Recognition of a DUF488 domain by a helical minibinder

The binder covers a surface of the DUF488 domain-containing protein made of loops and neighbouring helices, where leucine and phenylalanine side chains lie among polar and charged groups. All structures and binding outcomes here are computed predictions, with nothing measured.

Target sequence: MNIYTIGFSGKTAEEFFTTLRKHNVKKLIDIRLNNKSQLAGFTNIKHLPYFLKLHNIEYMYLPIFAPTKELLYSYDKKKIDWEDYEKIFLQILEKRKILEKVKIEDFDNAVLLCSEPTAEKCHRRLTAEYLKENFPEKEIKIIHL

Starting binder, 90 residues: MTPEERLKDVVKRAKKEYKKIKKEFPDDEEKRDLEFLKRMSKYAIEFAKIYYESRDDIYDWLEKNGYFEKYPGYPLSEQFENAVEELLEQ

Backbone model:
């Protein structure tokens, strides 16, 4: 089973959708706390589902995977480092009982969306790794775009 | 150029187009949003490159200018986007 991740920042719409089509992505799962972007425009909730439909890609919004405002604020104010952010984010997923609320099959050939250009310091990587660790029988391959 | 100088340079070039679009479509939000998407995308890419190439300097700039207090709880990139929009509005 392949689970993809992608960030929209710094990409043109052409780069973004061409990348998704190149990998035969069937579903985009939006895990952003805020799904509005004034500067990029094409990922705003007003536009993104329509553009995905033109490429035969389903849109799904799963904010249950989003960080809390408190976590982001603490990280933004440098009260915690990235290592602490990772630990706290994973605790939030556990407290939300994610594994009882999702069907792992929904993530097959799906792409997790956030704003960061790379996955290294983004909750999309943590989410993908969490799913992989908890569904070892699915032999999940994580692909960061 | 410094990251702040790069930011000001892109704002200067983008502001003309930003204000022109708002003037052309003052009451039609849908059309205005589509024109922003069409005509401002190249500047959005330049802003993103500044942010990710100079993240620490942009962090300090956002903090110094009070954007963390103004937009509490937002991801850092979104605080930057809000700051850029404010500069374009000036």
């Amino acid at each position: 089973m392949n689970i993809y991740t992608i960030g929209f920042s710094g990409k043109t719409a052409e780069e973004f959708f061409t990348t998704l089509r190149k990998h035969n992505v069937k579903k985009l799962i939006d895990i952003r706390l805020n799904n509005k972007s004034q500067l990029a425009g094409f990922t705003n909730i007003k536009h993104l589902p329509y553009f995905l439909k033109l490429h035969n890609i389903e849109y799904m919004y799963l904010p249950i995977f989003a960080p809390t405002k408190e976590l982001l604020y603490s990280y933004d104010k440098k009260k915690i480092d990235w290592e602490d952010y990772e630990k706290i984010f994973l605790q939030i997923l556990e407290k939300r009982k994610i594994l009882e609320k999702v069907k792992i099959e929904d993530f097959d050939n799906a792409v997790l969306l956030c704003s960061e250009p790379t996955a290294e310091k983004c909750h999309r990587r943590l989410t993908a790794e969490y799913l992989k660790e908890n569904f070892p029988e699915k032999e999940i391959k994580i692909i960061h775009l | 150029m410094t990251p702040e100088e790069r930011l000001k340079d892109v704002v200067k070039r983008a502001k003309k187009e930003y204000k022109k679009i708002k003037k052309e479509f003052p009451d039609d939000e849908e059309k205005r949003d589509l024109e922003f998407l069409k005509r401002m995308s190249k500047y959005a890419i330049e802003f993103a490159k500044i942010y990710y190439e100079s993240r620490d300097d942009i962090y300090d700039w956002l903090e110094k200018n009070g954007y963390f207090e103004k937009y509490p709880g937002y991801p850092l990139s979104e605080q930057f986007e809000n700051a850029v929009e404010e500069l374009l509005e000036q």

The binder meets this surface with helices 2 and 3 and the loop between them. Each round makes replacements in the parent, the best design so far, and is judged against it. Residues belong to the binder unless assigned to the target.

Round 1. L37I and K38F alter helix 2, where L37 rests against target G41, F42 and F51 and K38 has no steady partner. The pair is predicted to improve binding and is kept. I37 adds target H47, while F38 makes no lasting contact. The branched isoleucine may fit better, though neither replacement is tested alone.

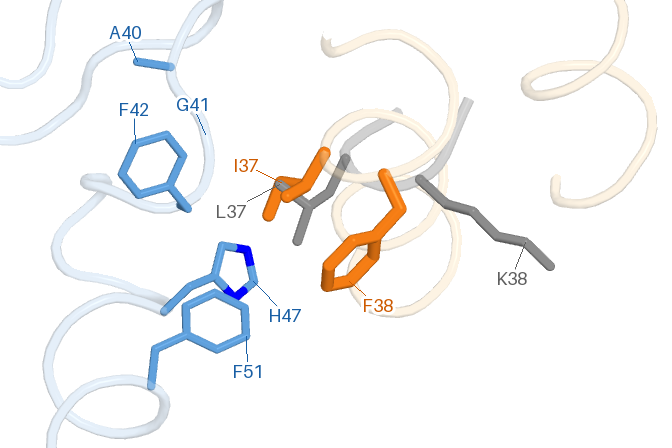
L37I and K38F near target G41, F42, H47 and F51, with old side chains gray, new ones orange and target residues blue. Only one of the repeated predictions is pictured each time, with dashes for its possible hydrogen bonds; only those that persist from model to model count as bonds in the text.

Round 2. F38V changes the unengaged phenylalanine, and R55G replaces a helix 2 arginine salt-bridged to target E116. Predicted binding is greatly impaired, so the parent stands. Neither new residue holds the target. The lost charge pair is a likely cause, and glycine may also loosen the helix.

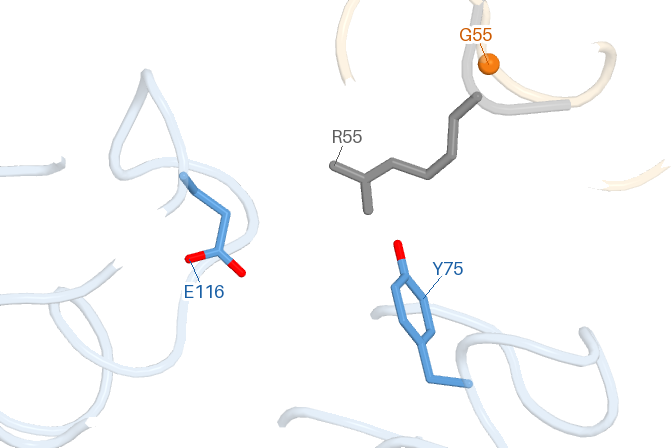
R55G beside target Y75 and E116.

Round 3. L34V and I45V shorten two helix 2 residues: L34 grazes target F51, and I45 covers target G10, K11 and T12. Modelled binding improves, and both carry forward. V34 loses touch, but V45 keeps its partners. F38 and S41 gain contacts around target A13, while E29 and D33 lose their salt bridges to target K46. Smaller side chains may let the helix settle differently.

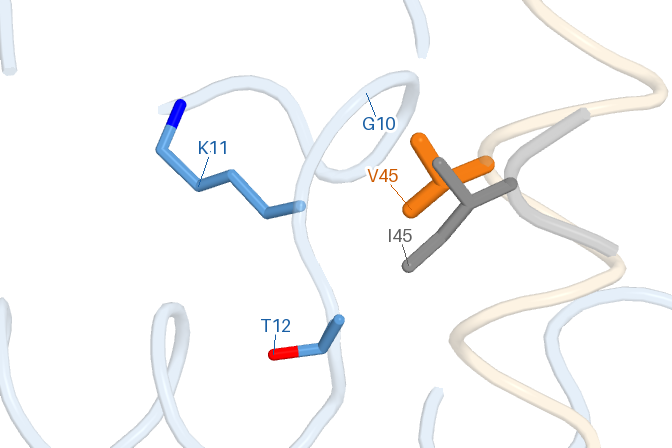
I45V beside target G10, K11 and T12.

Round 4. G73E changes a loop glycine at the edge of target K69, and V84L enlarges a helix 3 contact with target L39. Together they are predicted to impair binding. Both contacts persist, but F47 leaves target L39, suggesting that the longer leucine crowds their shared site.

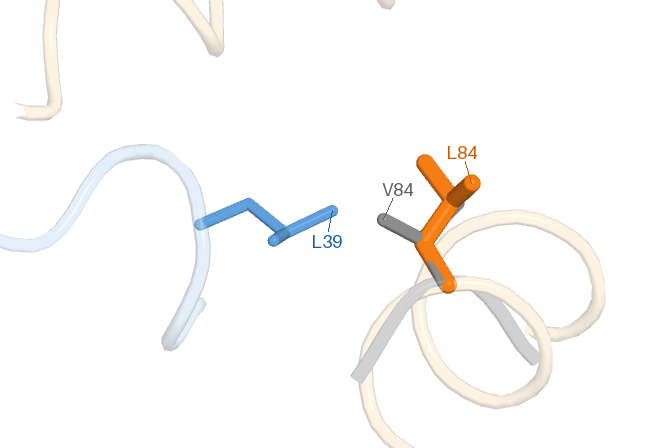
V84L beside target L39.

Round 5. A44I replaces a helix 2 alanine lying against target L39, and E78N a helix 3 glutamate hydrogen-bonded to target N34. A large impairment of binding is predicted. Both keep their partners, yet F38 and S41 leave target A13. Added bulk at 44 may displace the helix, though the lost charge could also matter.

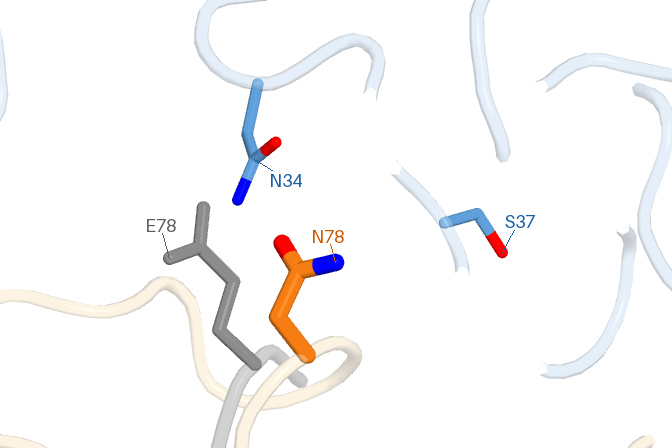
E78N near target N34 and S37.

Round 6. D56E lengthens a helix 2 aspartate paired with target K78, while F68L changes a loop residue that brushes target K77. Computed binding is severely impaired. L68 stays marginal and E56 loses the salt bridge, so reach probably matters as well as charge.

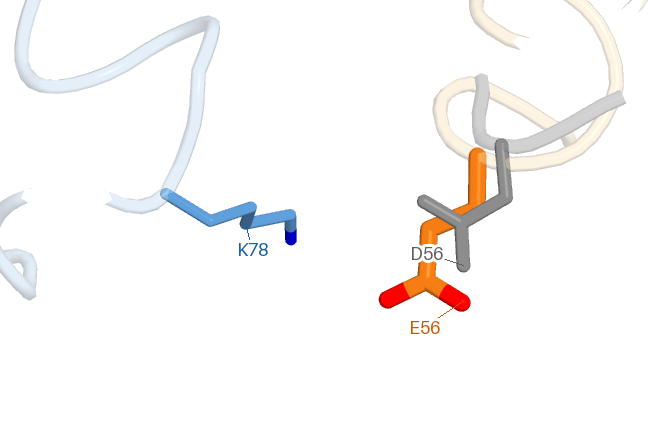
D56E beside target K78.

Round 7. E81V and E85D fall in helix 3, where E81 hydrogen-bonds to target S37 and touches target L39, and E85 meets target Q38. They are predicted to impair binding sharply. The packing survives, but valine's side chain cannot accept the serine's hydrogen bond, a plausible source of the loss.

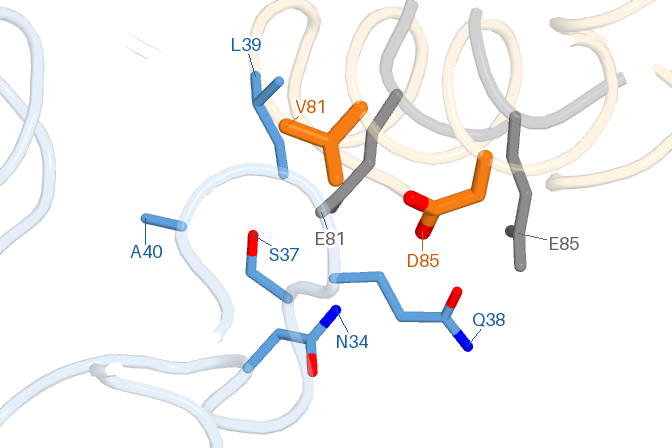
E81V and E85D near target S37, Q38 and L39.

Round 8. S41T alters a helix 2 serine nestled against target T12, A13 and F42 and hydrogen-bonded to that alanine's backbone. L88D replaces a helix 3 leucine skimming target L39. Predicted binding is badly impaired, and no reliable bound arrangement emerges. Contacts therefore offer no explanation, though crowding at 41 or charge near the target leucine could be responsible.

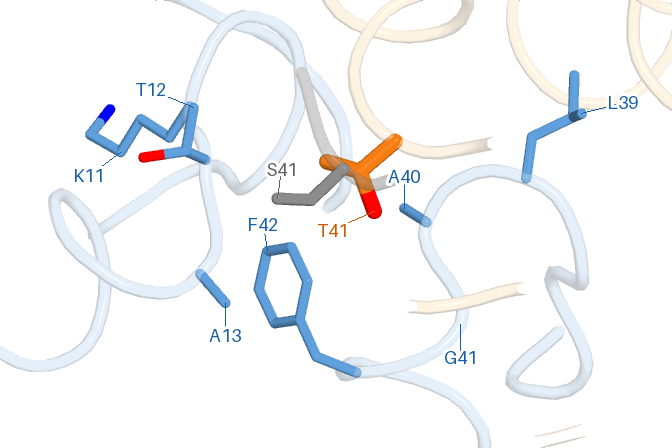
S41T with target T12, A13 and F42.

Round 9. S41H changes the same serine, and P75N a loop proline resting on target L72. The models show greatly impaired binding. N75 keeps its partner, but H41 retains only target T12, and F38 leaves target A13 and F51. The ring seems too large for this space.

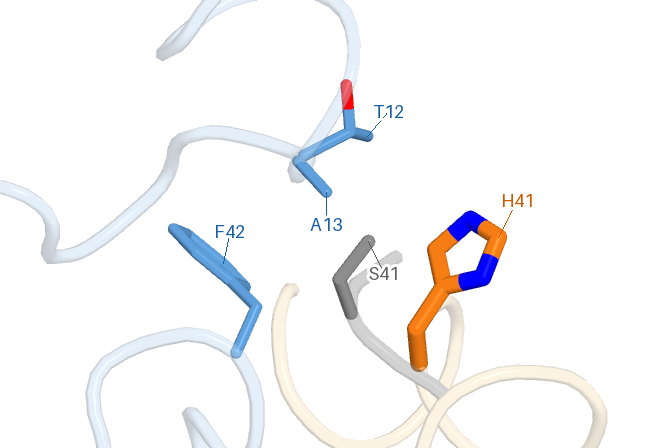
S41H near target T12, A13 and F42.

Round 10. F38N replaces a ring that now lies against target A13 and F51, and F68M revisits the light contact with target K77. Binding is expected to be heavily impaired. M68 remains peripheral, N38 disengages, and S41 loses its packing. A small polar amide probably cannot substitute for the ring on this nonpolar patch.

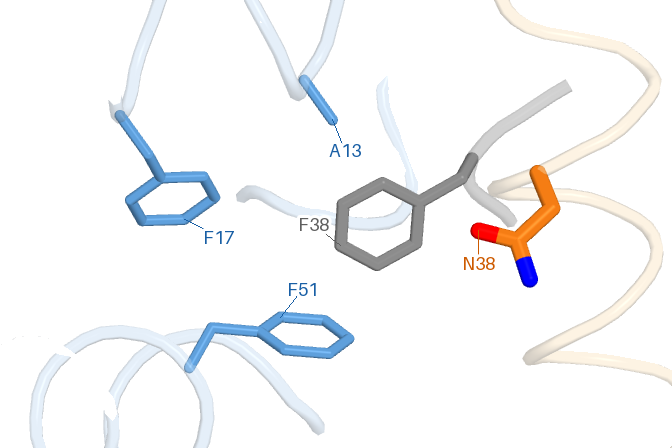
F38N near target A13, F17 and F51.

Round 11. S41E and V84W enlarge the serine beside target A13 and the valine on target L39. The combination is predicted to impair binding. W84 keeps its partner and E41 the backbone hydrogen bond, but E41 no longer fits against target A13 or F42, and I37 leaves target F51. Bulk may again push the surfaces apart.

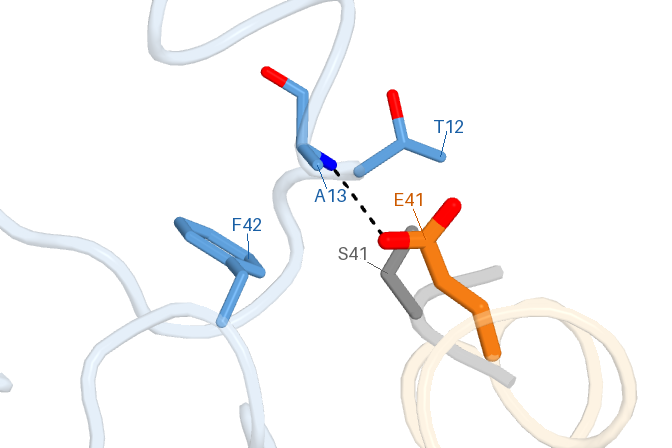
S41E near target T12, A13 and F42.

Round 12. L76R and E78S alter helix 3, where L76 holds target D76 through packing and a backbone hydrogen bond, and E78 engages target N34. Predicted binding is strongly impaired. R76 adds target Y73 but loses the backbone bond and approaches target K77, which likely repels it. S78 keeps a hydrogen bond but loses its packing.

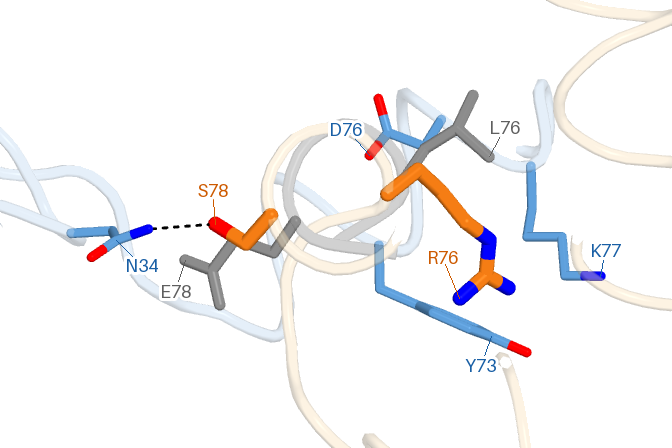
L76R and E78S near target N34, Y73, D76 and K77.

Round 13. S41G removes the side chain bonded to target A13, and E85M replaces the glutamate against target Q38. They are predicted to improve binding and enter the parent. G41 merely grazes target T12, and M85 keeps its partner. E29 and D33 regain target K46, and D33 hydrogen-bonds to target H47. Glycine may give the helix room to shift, although methionine could share the credit.

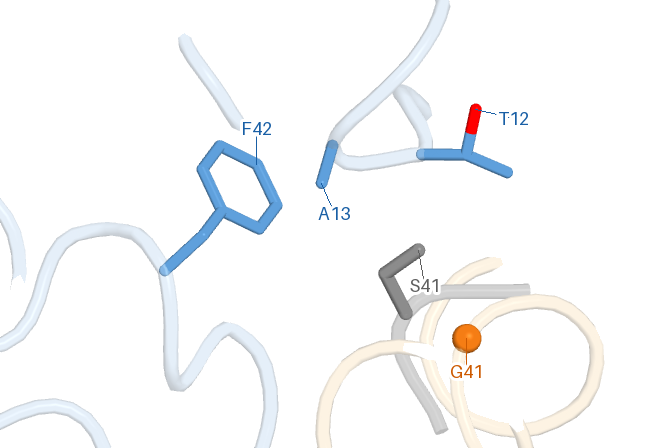
S41G near target T12, A13 and F42.

Round 14. A44K changes the alanine on target L39, and R55H the arginine paired with target E116. Modelled binding is impaired. K44 gains hydrogen bonds to the backbone of target L39 and A40, but H55 finds no partner. The missing salt bridge probably outweighs those gains, consistent with round 2.

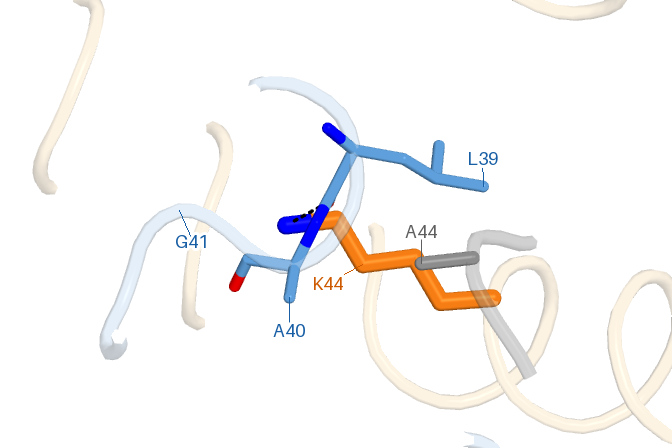
A44K near target L39, A40 and G41.

Round 15. Y74R and P75A alter the loop, where Y74 lacks a steady contact and P75 meets target L72. Improved binding is predicted, and both are retained. R74 stays unengaged and A75 only brushes target L72 and D76, so local contacts do not explain the gain. Elsewhere F36 reaches target L39 and Y52 hydrogen-bonds to target S115, suggesting an indirect adjustment.

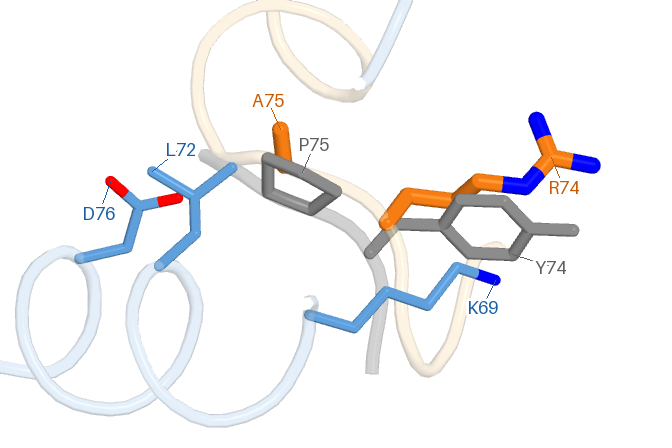
P75A and Y74R near target K69, L72 and D76.

Round 16. D33Y replaces the helix 2 aspartate holding target K46 and H47, while I37L restores leucine against target G41, F42, H47 and F51. The pair is predicted to impair binding greatly. Y33 bonds to the backbone of target G41, but both salt bridges to target K46 vanish and L37 misses target H47. Either loss may contribute.

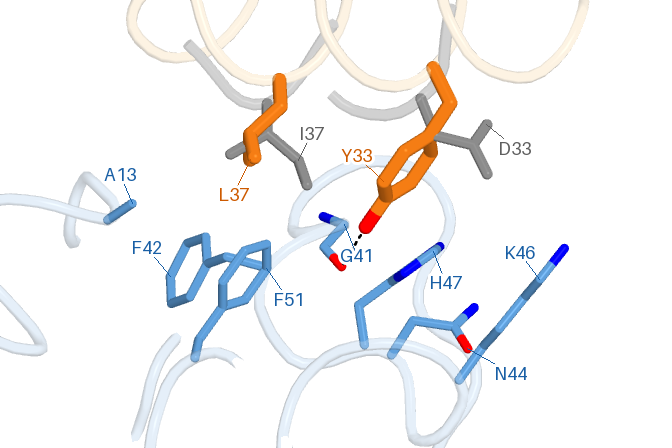
I37L and D33Y near target G41, F42, K46, H47 and F51.

Round 17. V45A trims the valine covering target G10 to T12. Y52R replaces a helix 2 tyrosine that hydrogen-bonds to target S9 and S115 and lies against target E116 and P117. Computed binding is severely impaired. A45 retains only target G10, and R52 only target P117. Both probably fit these loops less closely.

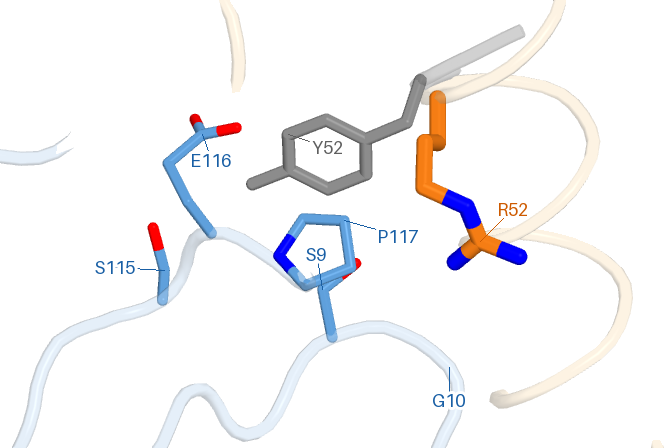
Y52R near target S9, S115, E116 and P117.

Round 18. D33P changes the partner of target K46 and H47, and V84L again enlarges the valine on target L39. The prediction is impaired binding. L84 keeps its contact, but P33 only skims target H47, and the bridges to target K46 disappear. Proline may also distort the helix, while F47 leaves target L39 as in round 4.

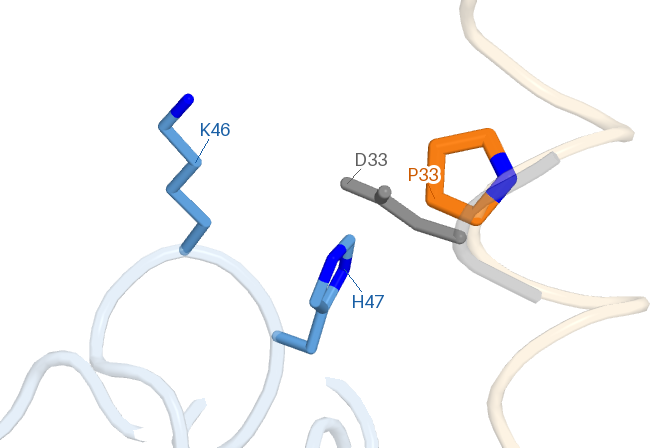
D33P beside target K46 and H47.

The best design comes from round 15 and is predicted to bind far better than the start. It carries L34V, L37I, K38F, S41G, I45V, Y74R, P75A and E85M.

Final binder: MTPEERLKDVVKRAKKEYKKIKKEFPDDEEKRDVEFIFRMGKYAVEFAKIYYESRDDIYDWLEKNGYFEKYPGRALSEQFENAVMELLEQ

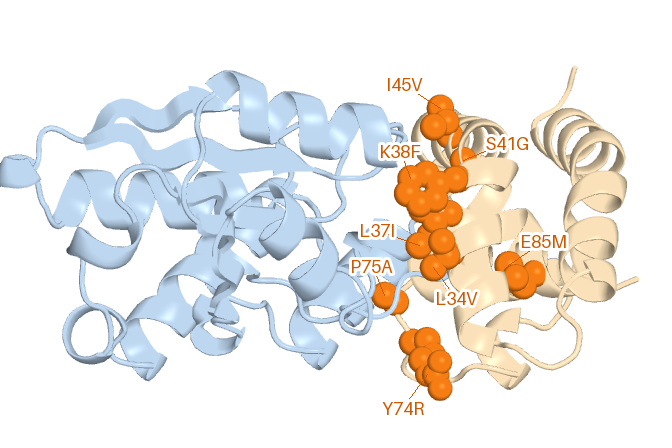
The final complex, with the target pale blue, the binder pale orange and side chains that differ from the start as orange spheres.

Because replacements come in pairs, preferences at single positions remain inferences. The predictions favor closely fitted nonpolar groups: I37 and F38 around target F51, V45 over target G10 to T12, and F36, A44, F47 and V84 around target L39. Position 41 fares best when very small.

Around these, the models favor polar groups with the proper reach: Y52 for target S9 and S115, R55 for target E116, D56 for target K78, E81 for target S37, and D33 for target K46 and H47. L76 and E78 suit target D76 and N34. The predictions discourage extra bulk at 41, 44 or 84, a small polar residue at 38, and positive charge at 76. They also reward overall fit above any single added bond, since the bridges to target K46 reappear even in designs with much poorer predicted binding.